# Designing a minibinder for a NifU family protein

The site on this NifU family protein from a Nitrososphaeria archaeon poses a mixed chemical problem. Its helices place exposed tyrosines among acidic and basic side chains, while its loops offer small side chains and backbone groups. A binder has to cover the nonpolar surface while leaving each nearby charge either a partner or access to water.

All structures and outcomes here are computed predictions, and none has been checked by experiment.

Target sequence: MNPISLRTGMRLEEAVEKAIEEYNKYRGAVAEAKLLSINGDEVLLEISGTLCHTCGFVDYLEDFVYEMERVTSDYVASLKNYEQVGDNKFTVKYEVKKVKF

Starting binder sequence: HLLRPEELRRAMDQYRGDFRVDPNAPPLREGELYSAIAERHGRTYTLYYYYIVEGDEIYLYVYEIDENGNIFLEILQLDPDGRFIILEARRVN

Predicted structure:
């Protein structure tokens, strides 16, 4: 434990990176996420795998929102839209808002 | 040693909210078929599921049937942290 460097919040980029790491740890065999960009309150991911062949694929896309909730209390993500850009690939856009207390 | 029915049931309840937890229900039994109703994104799914144990690993097989009769299989492995690793997801009909 290193108490000298206390951070009560997490930067958005760090939260997104941790959420992607958790996402892939549990889903990577069927849905692998990669960060494409972070622009303001917009996070763009590429999610690829056999998820594209299920009718429940939206659940996999929403799972990133869940992993964001798990890794940080500073931001709330929501699924904005998605586009299938290949046989096994989505481009997915999320809106992220900083939590206000 | 990780085959504790309460941990499996808890992991299932937290898995996208698809399963229902009845705190008074008896523990799940290996190889027995169970069912549930899940509602996701305005759609209703009927779930049929069972688990098996191979060595120290617990595998949950989940068949998801949508309102149109499409059947999807997910194969889940219970992780030491009490979460599921998704090993396979595919349509089977």
């Amino acid at each position: 434990m290193n108490p000298i460097s206390l951070r009560t919040g997490m930067r958005l980029e760090e939260a997104v990176e941790k959420a992607i790491e958790e996402y892939n740890k549990y889903r990577g065999a069927v849905a692998e996420a990669k960060l494409l960009s972070i622009n303001g309150d917009e996070v763009l991911l590429e999610i690829s795998g056999t998820l594209c062949h299920t009718c429940g694929f939206v659940d996999y896309l929403e799972d990133f929102v869940y992993e964001m909730e798990r890794v940080t209390s500073d931001y709330v993500a929501s699924l904005k839209n998605y586009e299938q850009v290949g046989d096994n690939k989505f481009t997915v856009k999320y809106e992220v808002k900083k939590v206000k207390f | 040693h990780l085959l504790r029915p309460e941990e499996l049931r808890r992991a299932m309840d937290q898995y996208r909210g698809d399963f229902r937890v009845d705190p008074n229900a008896p523990p799940l039994r290996e190889g027995e078929l169970y069912s549930a109703i899940a509602e996701r994104h305005g759609r209703t799914y009927t779930l049929y599921y069972y688990y098996i144990v191979e060595g120290d690993e617990i595998y949950l097989y989940v068949y998801e049937i949508d309102e149109n009769g499409n059947i999807f299989l997910e194969i889940l492995q219970l992780d030491p942290d009490g979460r599921f690793i998704i090993l396979e997801a595919r349509r089977v009909n």

Each trial makes replacements in the running best and is compared with it. Residues belong to the binder unless marked as the target's.

## The binder's strands and the target's helices

Trial 1, R83S/A89V, is predicted to bind far worse. On strand 5, R83 forms salt bridges with target E22 and E67 and lies against target Y26 and R70, while A89 rests on target V30. Serine cannot reproduce those charge pairs and valine needs more room than alanine, but the variant cannot be placed reliably, so either explanation is an inference.

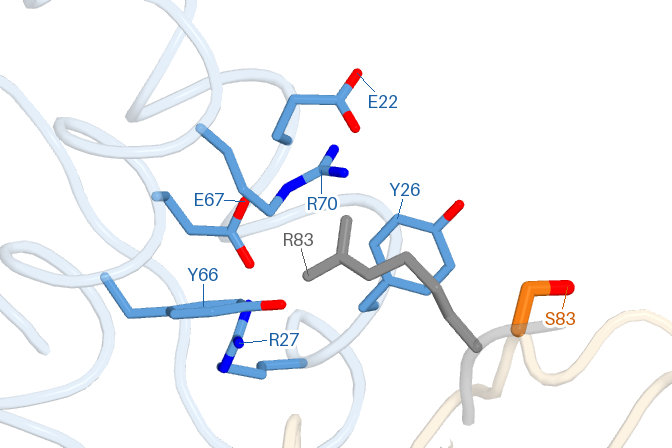
R83S, with the variant overlaid on the earlier pose, shows the old side chain in gray, the new in orange, and target E22, Y26, R27, Y66, E67 and R70 in blue. In every panel, a dashed line is a polar contact in that particular model; a bond that most other predictions lack is treated as absent in the text.

In trial 2, Q14A/G55N leaves predicted binding about the same. Neither position 14 in helix 1 nor position 55 in a loop holds a steady contact with the target, before or after. The starting design remains the running best.

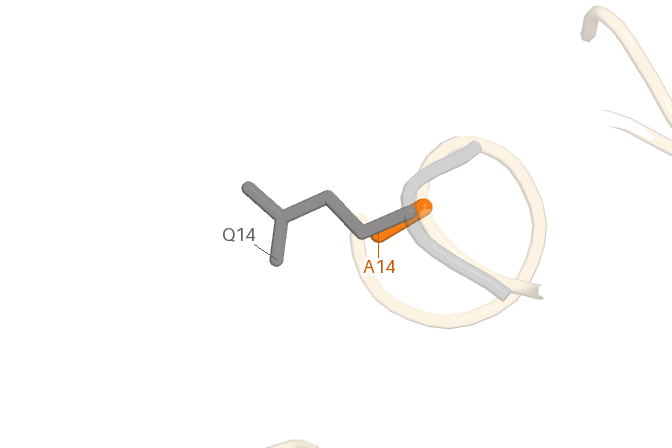
Q14A is shown with no target residue near enough to draw.

With E74L/I85F, trial 3 is predicted to bind worse. E74 on strand 4 hydrogen-bonds to target Y60, which leucine only grazes. Phenylalanine at 85 keeps isoleucine's contact with target Y26 and adds target K25, but elsewhere R40 loses its salt bridge to target D59. The extra packing apparently does not repay the lost polar contacts.

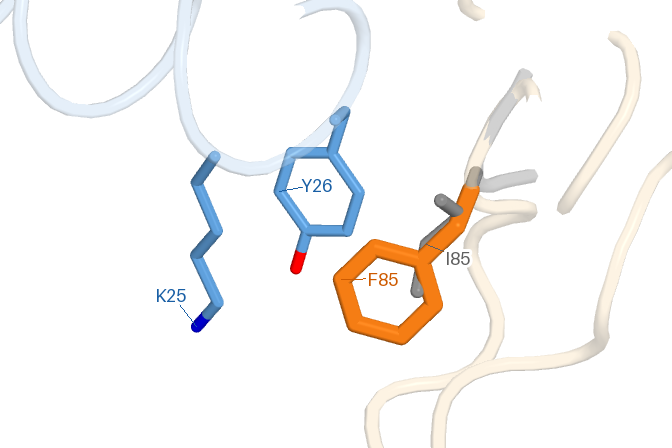
I85F is shown beside target K25 and Y26.

Trial 4 makes R40H/R83E and is predicted to bind far worse. R40 on strand 1 pairs with target D59, and R83 with target E22 and E67. Histidine is shorter and mostly neutral, and glutamate brings a negative charge toward two others. No dependable pose emerges, which suggests that at least one of these arginines helps hold the binder in place.

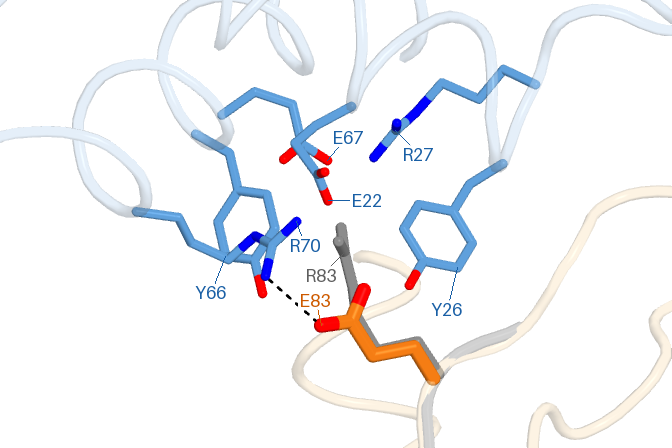
R83E is shown among target E22, Y26, R27, Y66, E67 and R70.

F84Y/I86D, in trial 5, is also predicted to bind far worse. F84 only brushes target Y26, whereas I86 makes a backbone-to-backbone hydrogen bond with it and packs against target V30 and Y60. The variant's placement is too uncertain to read, though the cost of burying aspartate on that nonpolar patch is a plausible cause.

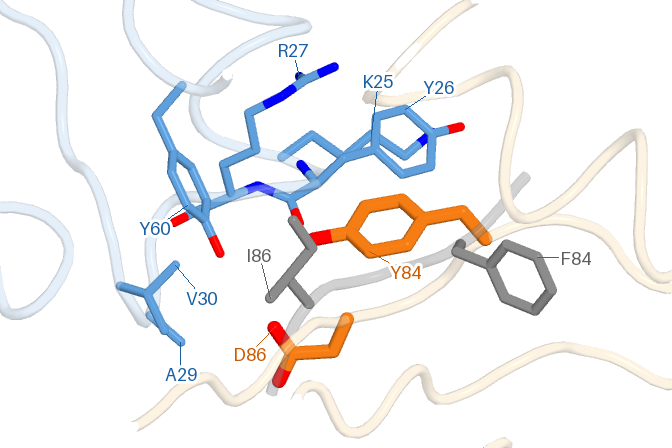
F84Y/I86D is overlaid on the earlier pose, with target K25, Y26, R27, A29, V30 and Y60.

Trial 6 combines F84Y/I85M and is predicted to bind worse. Position 84 still skims target Y26, and methionine lies against that ring as isoleucine does. These contacts do not explain the decline.

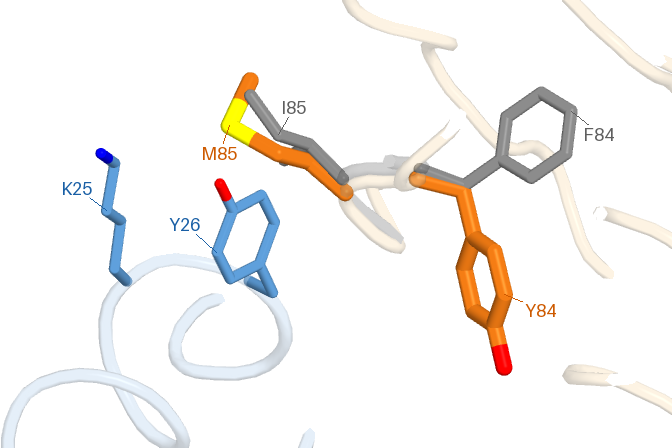
F84Y/I85M is shown with target K25 and Y26.

In trial 7, H41L/F84Y is predicted to bind far worse. The loop residue H41 touches target V58 and E62 and hydrogen-bonds to target D59; leucine keeps only the valine contact. Position 84 stays marginal, and D79 loses its hydrogen bond to target Y26. A nonpolar side chain may sit poorly beside the two acids, although F84Y could share the blame.

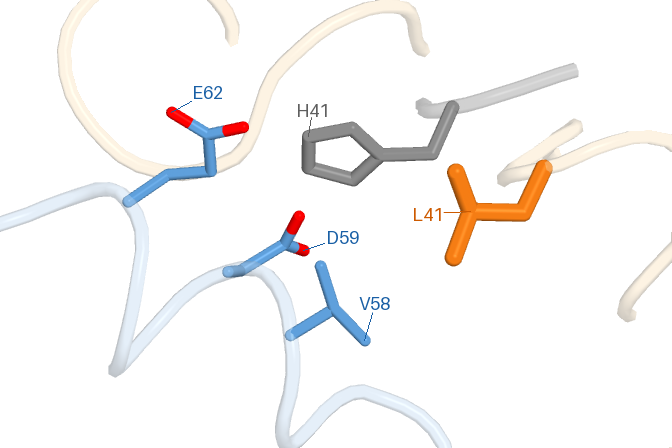
H41L is shown beside target V58, D59 and E62.

## The target loop around C55

Trial 8, Y15H/R91N, is predicted to bind better and becomes the running best. On strand 5, R91 hardly reaches target H53, but asparagine hydrogen-bonds to the backbone of target H53 and C55 and packs against target T54 and C55. A short amide that both donates and accepts hydrogen bonds suits exposed loop backbone. Position 15 has no steady contact in either form, so R91N is the likelier contributor. Meanwhile, H41 switches its hydrogen bond from target D59 to target E62, and the bonds from D79 to target Y26 and from A89 to target T50 disappear.

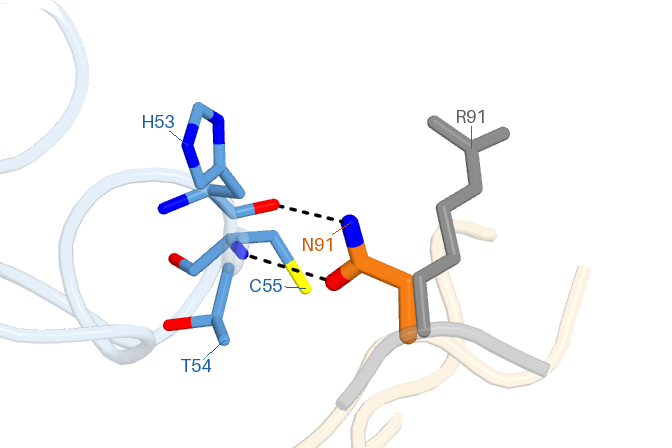
R91N is shown with target H53, T54 and C55.

R16W/N91V, in trial 9, is predicted to bind worse. The loop residue R16 forms a salt bridge with target D63, while tryptophan finds no lasting contact. Valine at 91 still touches target T54, but its side chain cannot hydrogen-bond to the loop, and F72 also loses contact with target C55. Either replacement could account for the result.

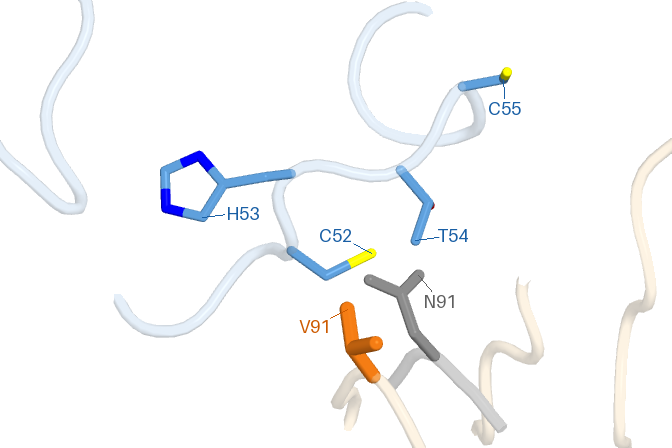
N91V is shown with target C52, H53, T54 and C55.

Trial 10 introduces A89W/N91V and is predicted to bind far worse. A89 sits against target V30 and Y60; tryptophan leaves the tyrosine and spreads over target V30, T50, H53 and T54. V91 now has no steady contact, and the salt bridge from R16 to target D63 is lost. The large ring may shift the binder at a greater cost than its new contacts recover.

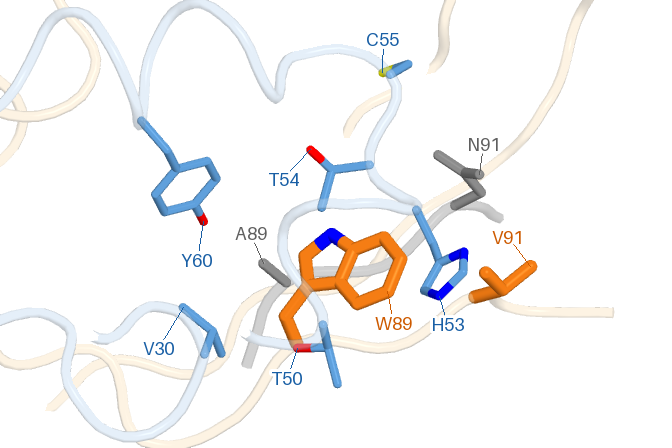
A89W/N91V is shown among target V30, T50, H53, T54, C55 and Y60.

With F72W/N91R, trial 11 is predicted to bind worse. F72 on strand 4 covers target T54, C55, G56 and Y60, while tryptophan gives up the latter two and picks up target H53. Restoring arginine at 91 removes the hydrogen bonds to the loop. This again points to a role for asparagine, without isolating it.

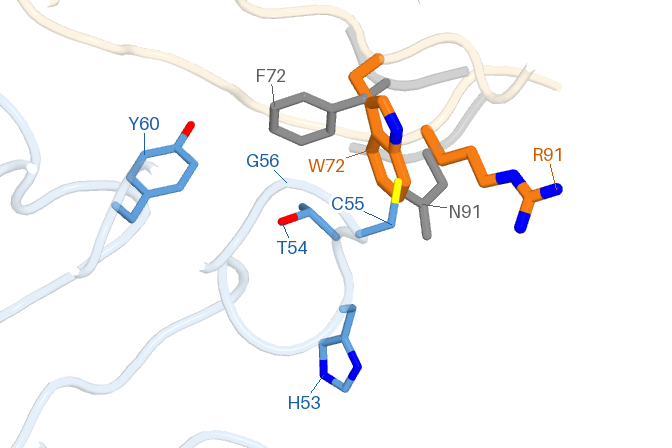
F72W/N91R is shown with target H53, T54, C55, G56 and Y60.

## The target's tyrosines and neighbouring acids

In trial 12, G17P/I86V is predicted to bind better, and both replacements are carried forward. Glycine at loop position 17 has no steady contact, whereas proline rests on target Y66 and may also stiffen the loop. V86 preserves the backbone bond to target Y26 and the packing against target V30 and Y60, and adds target R27. Q14 gains a backbone hydrogen bond with target R70. Either replacement, or both, may supply the gain.

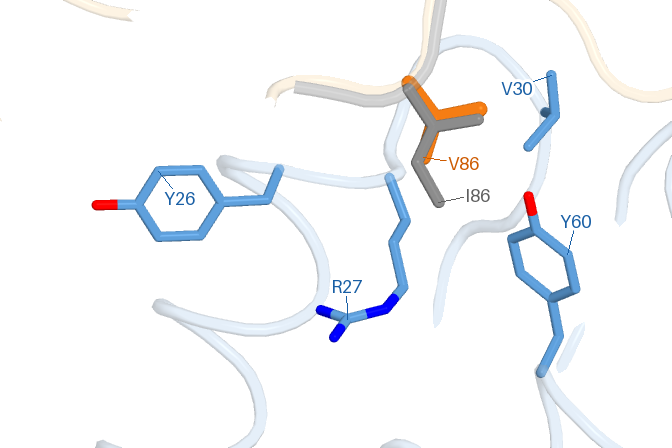
I86V is shown with target Y26, R27, V30 and Y60.

Trial 13, F84T/R90Y, is predicted to bind worse. Position 84 grazes target Y26 in either form, and tyrosine at 90 loses arginine's faint contact with target T54. The larger changes lie elsewhere: H15 gains contacts with target Y60 and D63, but R16 lets go of target D59 and D63, and Q14 of target R70. The effect of these strand 5 replacements therefore seems indirect.

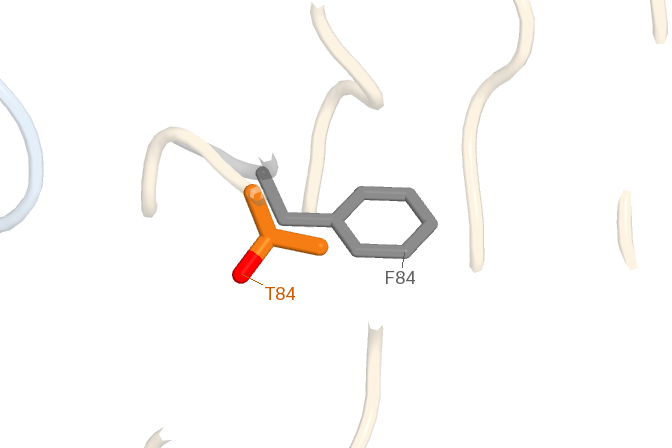
F84T is shown with no target residue within drawing range.

F19Y/F84L, in trial 14, is predicted to bind better and becomes the running best. Loop position 19 has no steady target contact before or after, and leucine at 84 is as marginal to target Y26 as phenylalanine. R16 gains a salt bridge with target D59, though it also nears the like charge of target R27. That bridge may explain the gain, but the contacts do not show how either replacement produces it.

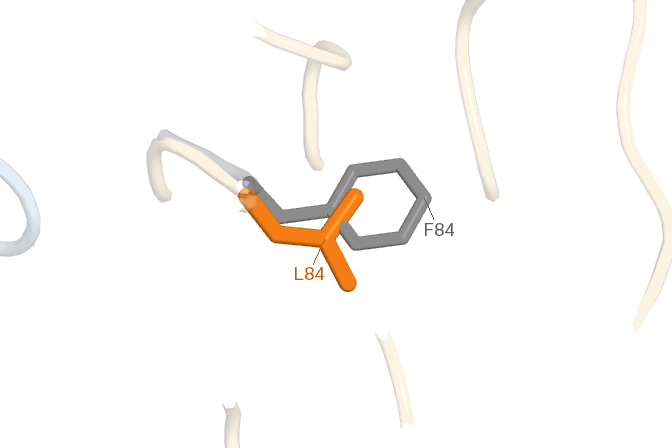
F84L is shown without target residues, as none lies close enough.

Trial 15 makes D18N/E74K and is predicted to bind far worse. The loop residue D18 hydrogen-bonds to target Y66, and E74 to target Y60. Asparagine loses the first contact, and lysine merely lies against the second ring. R16 also loses its bridge to target D59. Carboxylates are good acceptors for tyrosine hydroxyls, which may be why acids suit these positions despite the target's own negative charges.

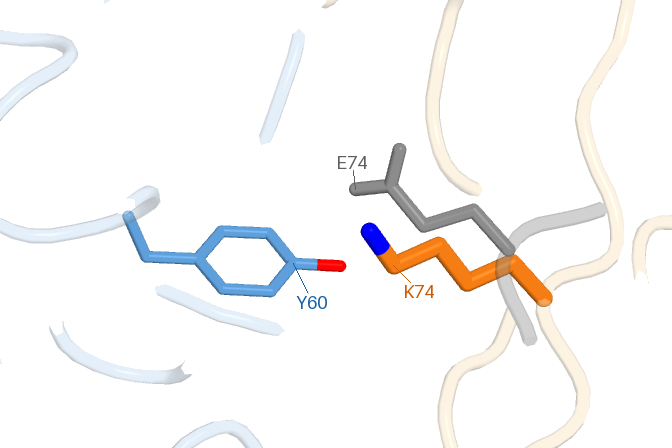
E74K is shown beside target Y60.

For H41E/R43F in trial 16, predicted binding is about unchanged, and the running best stays. Glutamate gives up histidine's hydrogen bond to target E62 and puts a like charge near it, while position 43 on strand 2 has no steady contact either way. That hydrogen bond thus appears dispensable. Taken with trial 7, this suggests that polarity matters more at 41 than histidine itself.

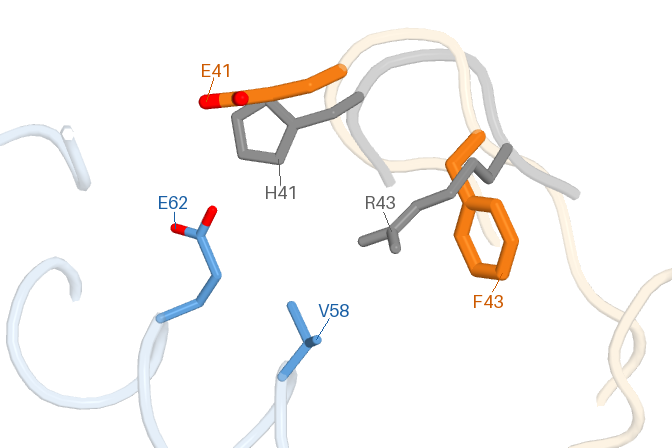
H41E/R43F is shown with target V58 and E62.

Trial 17, R43Q/A89M, is predicted to bind worse. Position 43 again makes no steady contact. Methionine keeps alanine's contacts with target V30 and Y60 and adds target L51 and T54, but N91 stops packing against target C55 and R16 loses its bridge to target D59. As with tryptophan, bulk at 89 may disturb more useful contacts.

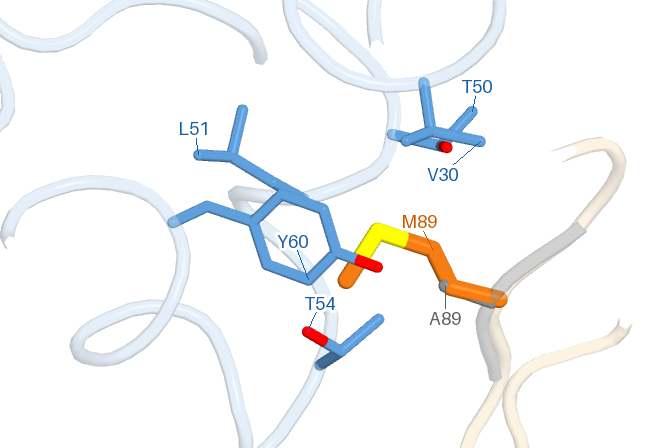
A89M is shown among target V30, T50, L51, T54 and Y60.

## The whole interface

The overall best is the trial 14 design, which carries Y15H/G17P/F19Y/F84L/I86V/R91N and is predicted to bind far better than the start, with a confidently modelled interface.

Final binder sequence: HLLRPEELRRAMDQHRPDYRVDPNAPPLREGELYSAIAERHGRTYTLYYYYIVEGDEIYLYVYEIDENGNIFLEILQLDPDGRLIVLEARNVN

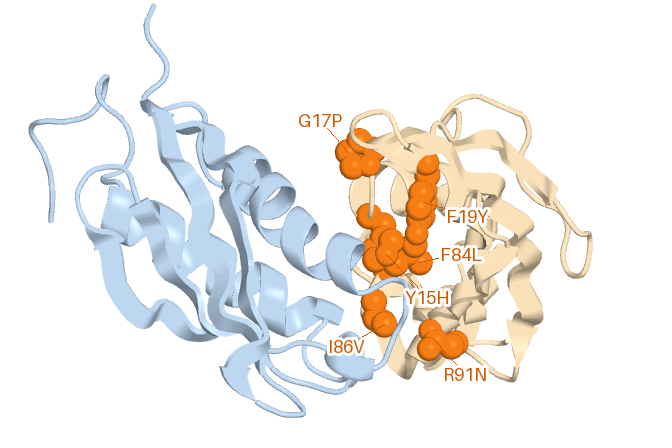
The final complex shows the target in pale blue and the binder in pale orange, with side chains that differ from the start as orange spheres.

The predictions favor an interface built along strand 5: arginine at 83 for target E22 and E67, isoleucine at 85 against target Y26, a branched nonpolar residue at 86 on target V30, alanine at 89, and asparagine at 91 for the backbone of target H53 and C55. Around this strand, they favor arginines at 16 and 40 facing the acidic patch of target D59 and D63, carboxylates at 18 and 74 for target Y66 and Y60, proline at 17, phenylalanine at 72 and a polar residue at 41.

They disfavor removing those arginines or carboxylates, putting a charge at 86, and enlarging 72 or 89 simply to touch more of the target. Because the replacements come in pairs, each single-position preference remains an inference, best supported at 83, 89 and 91, where several trials agree.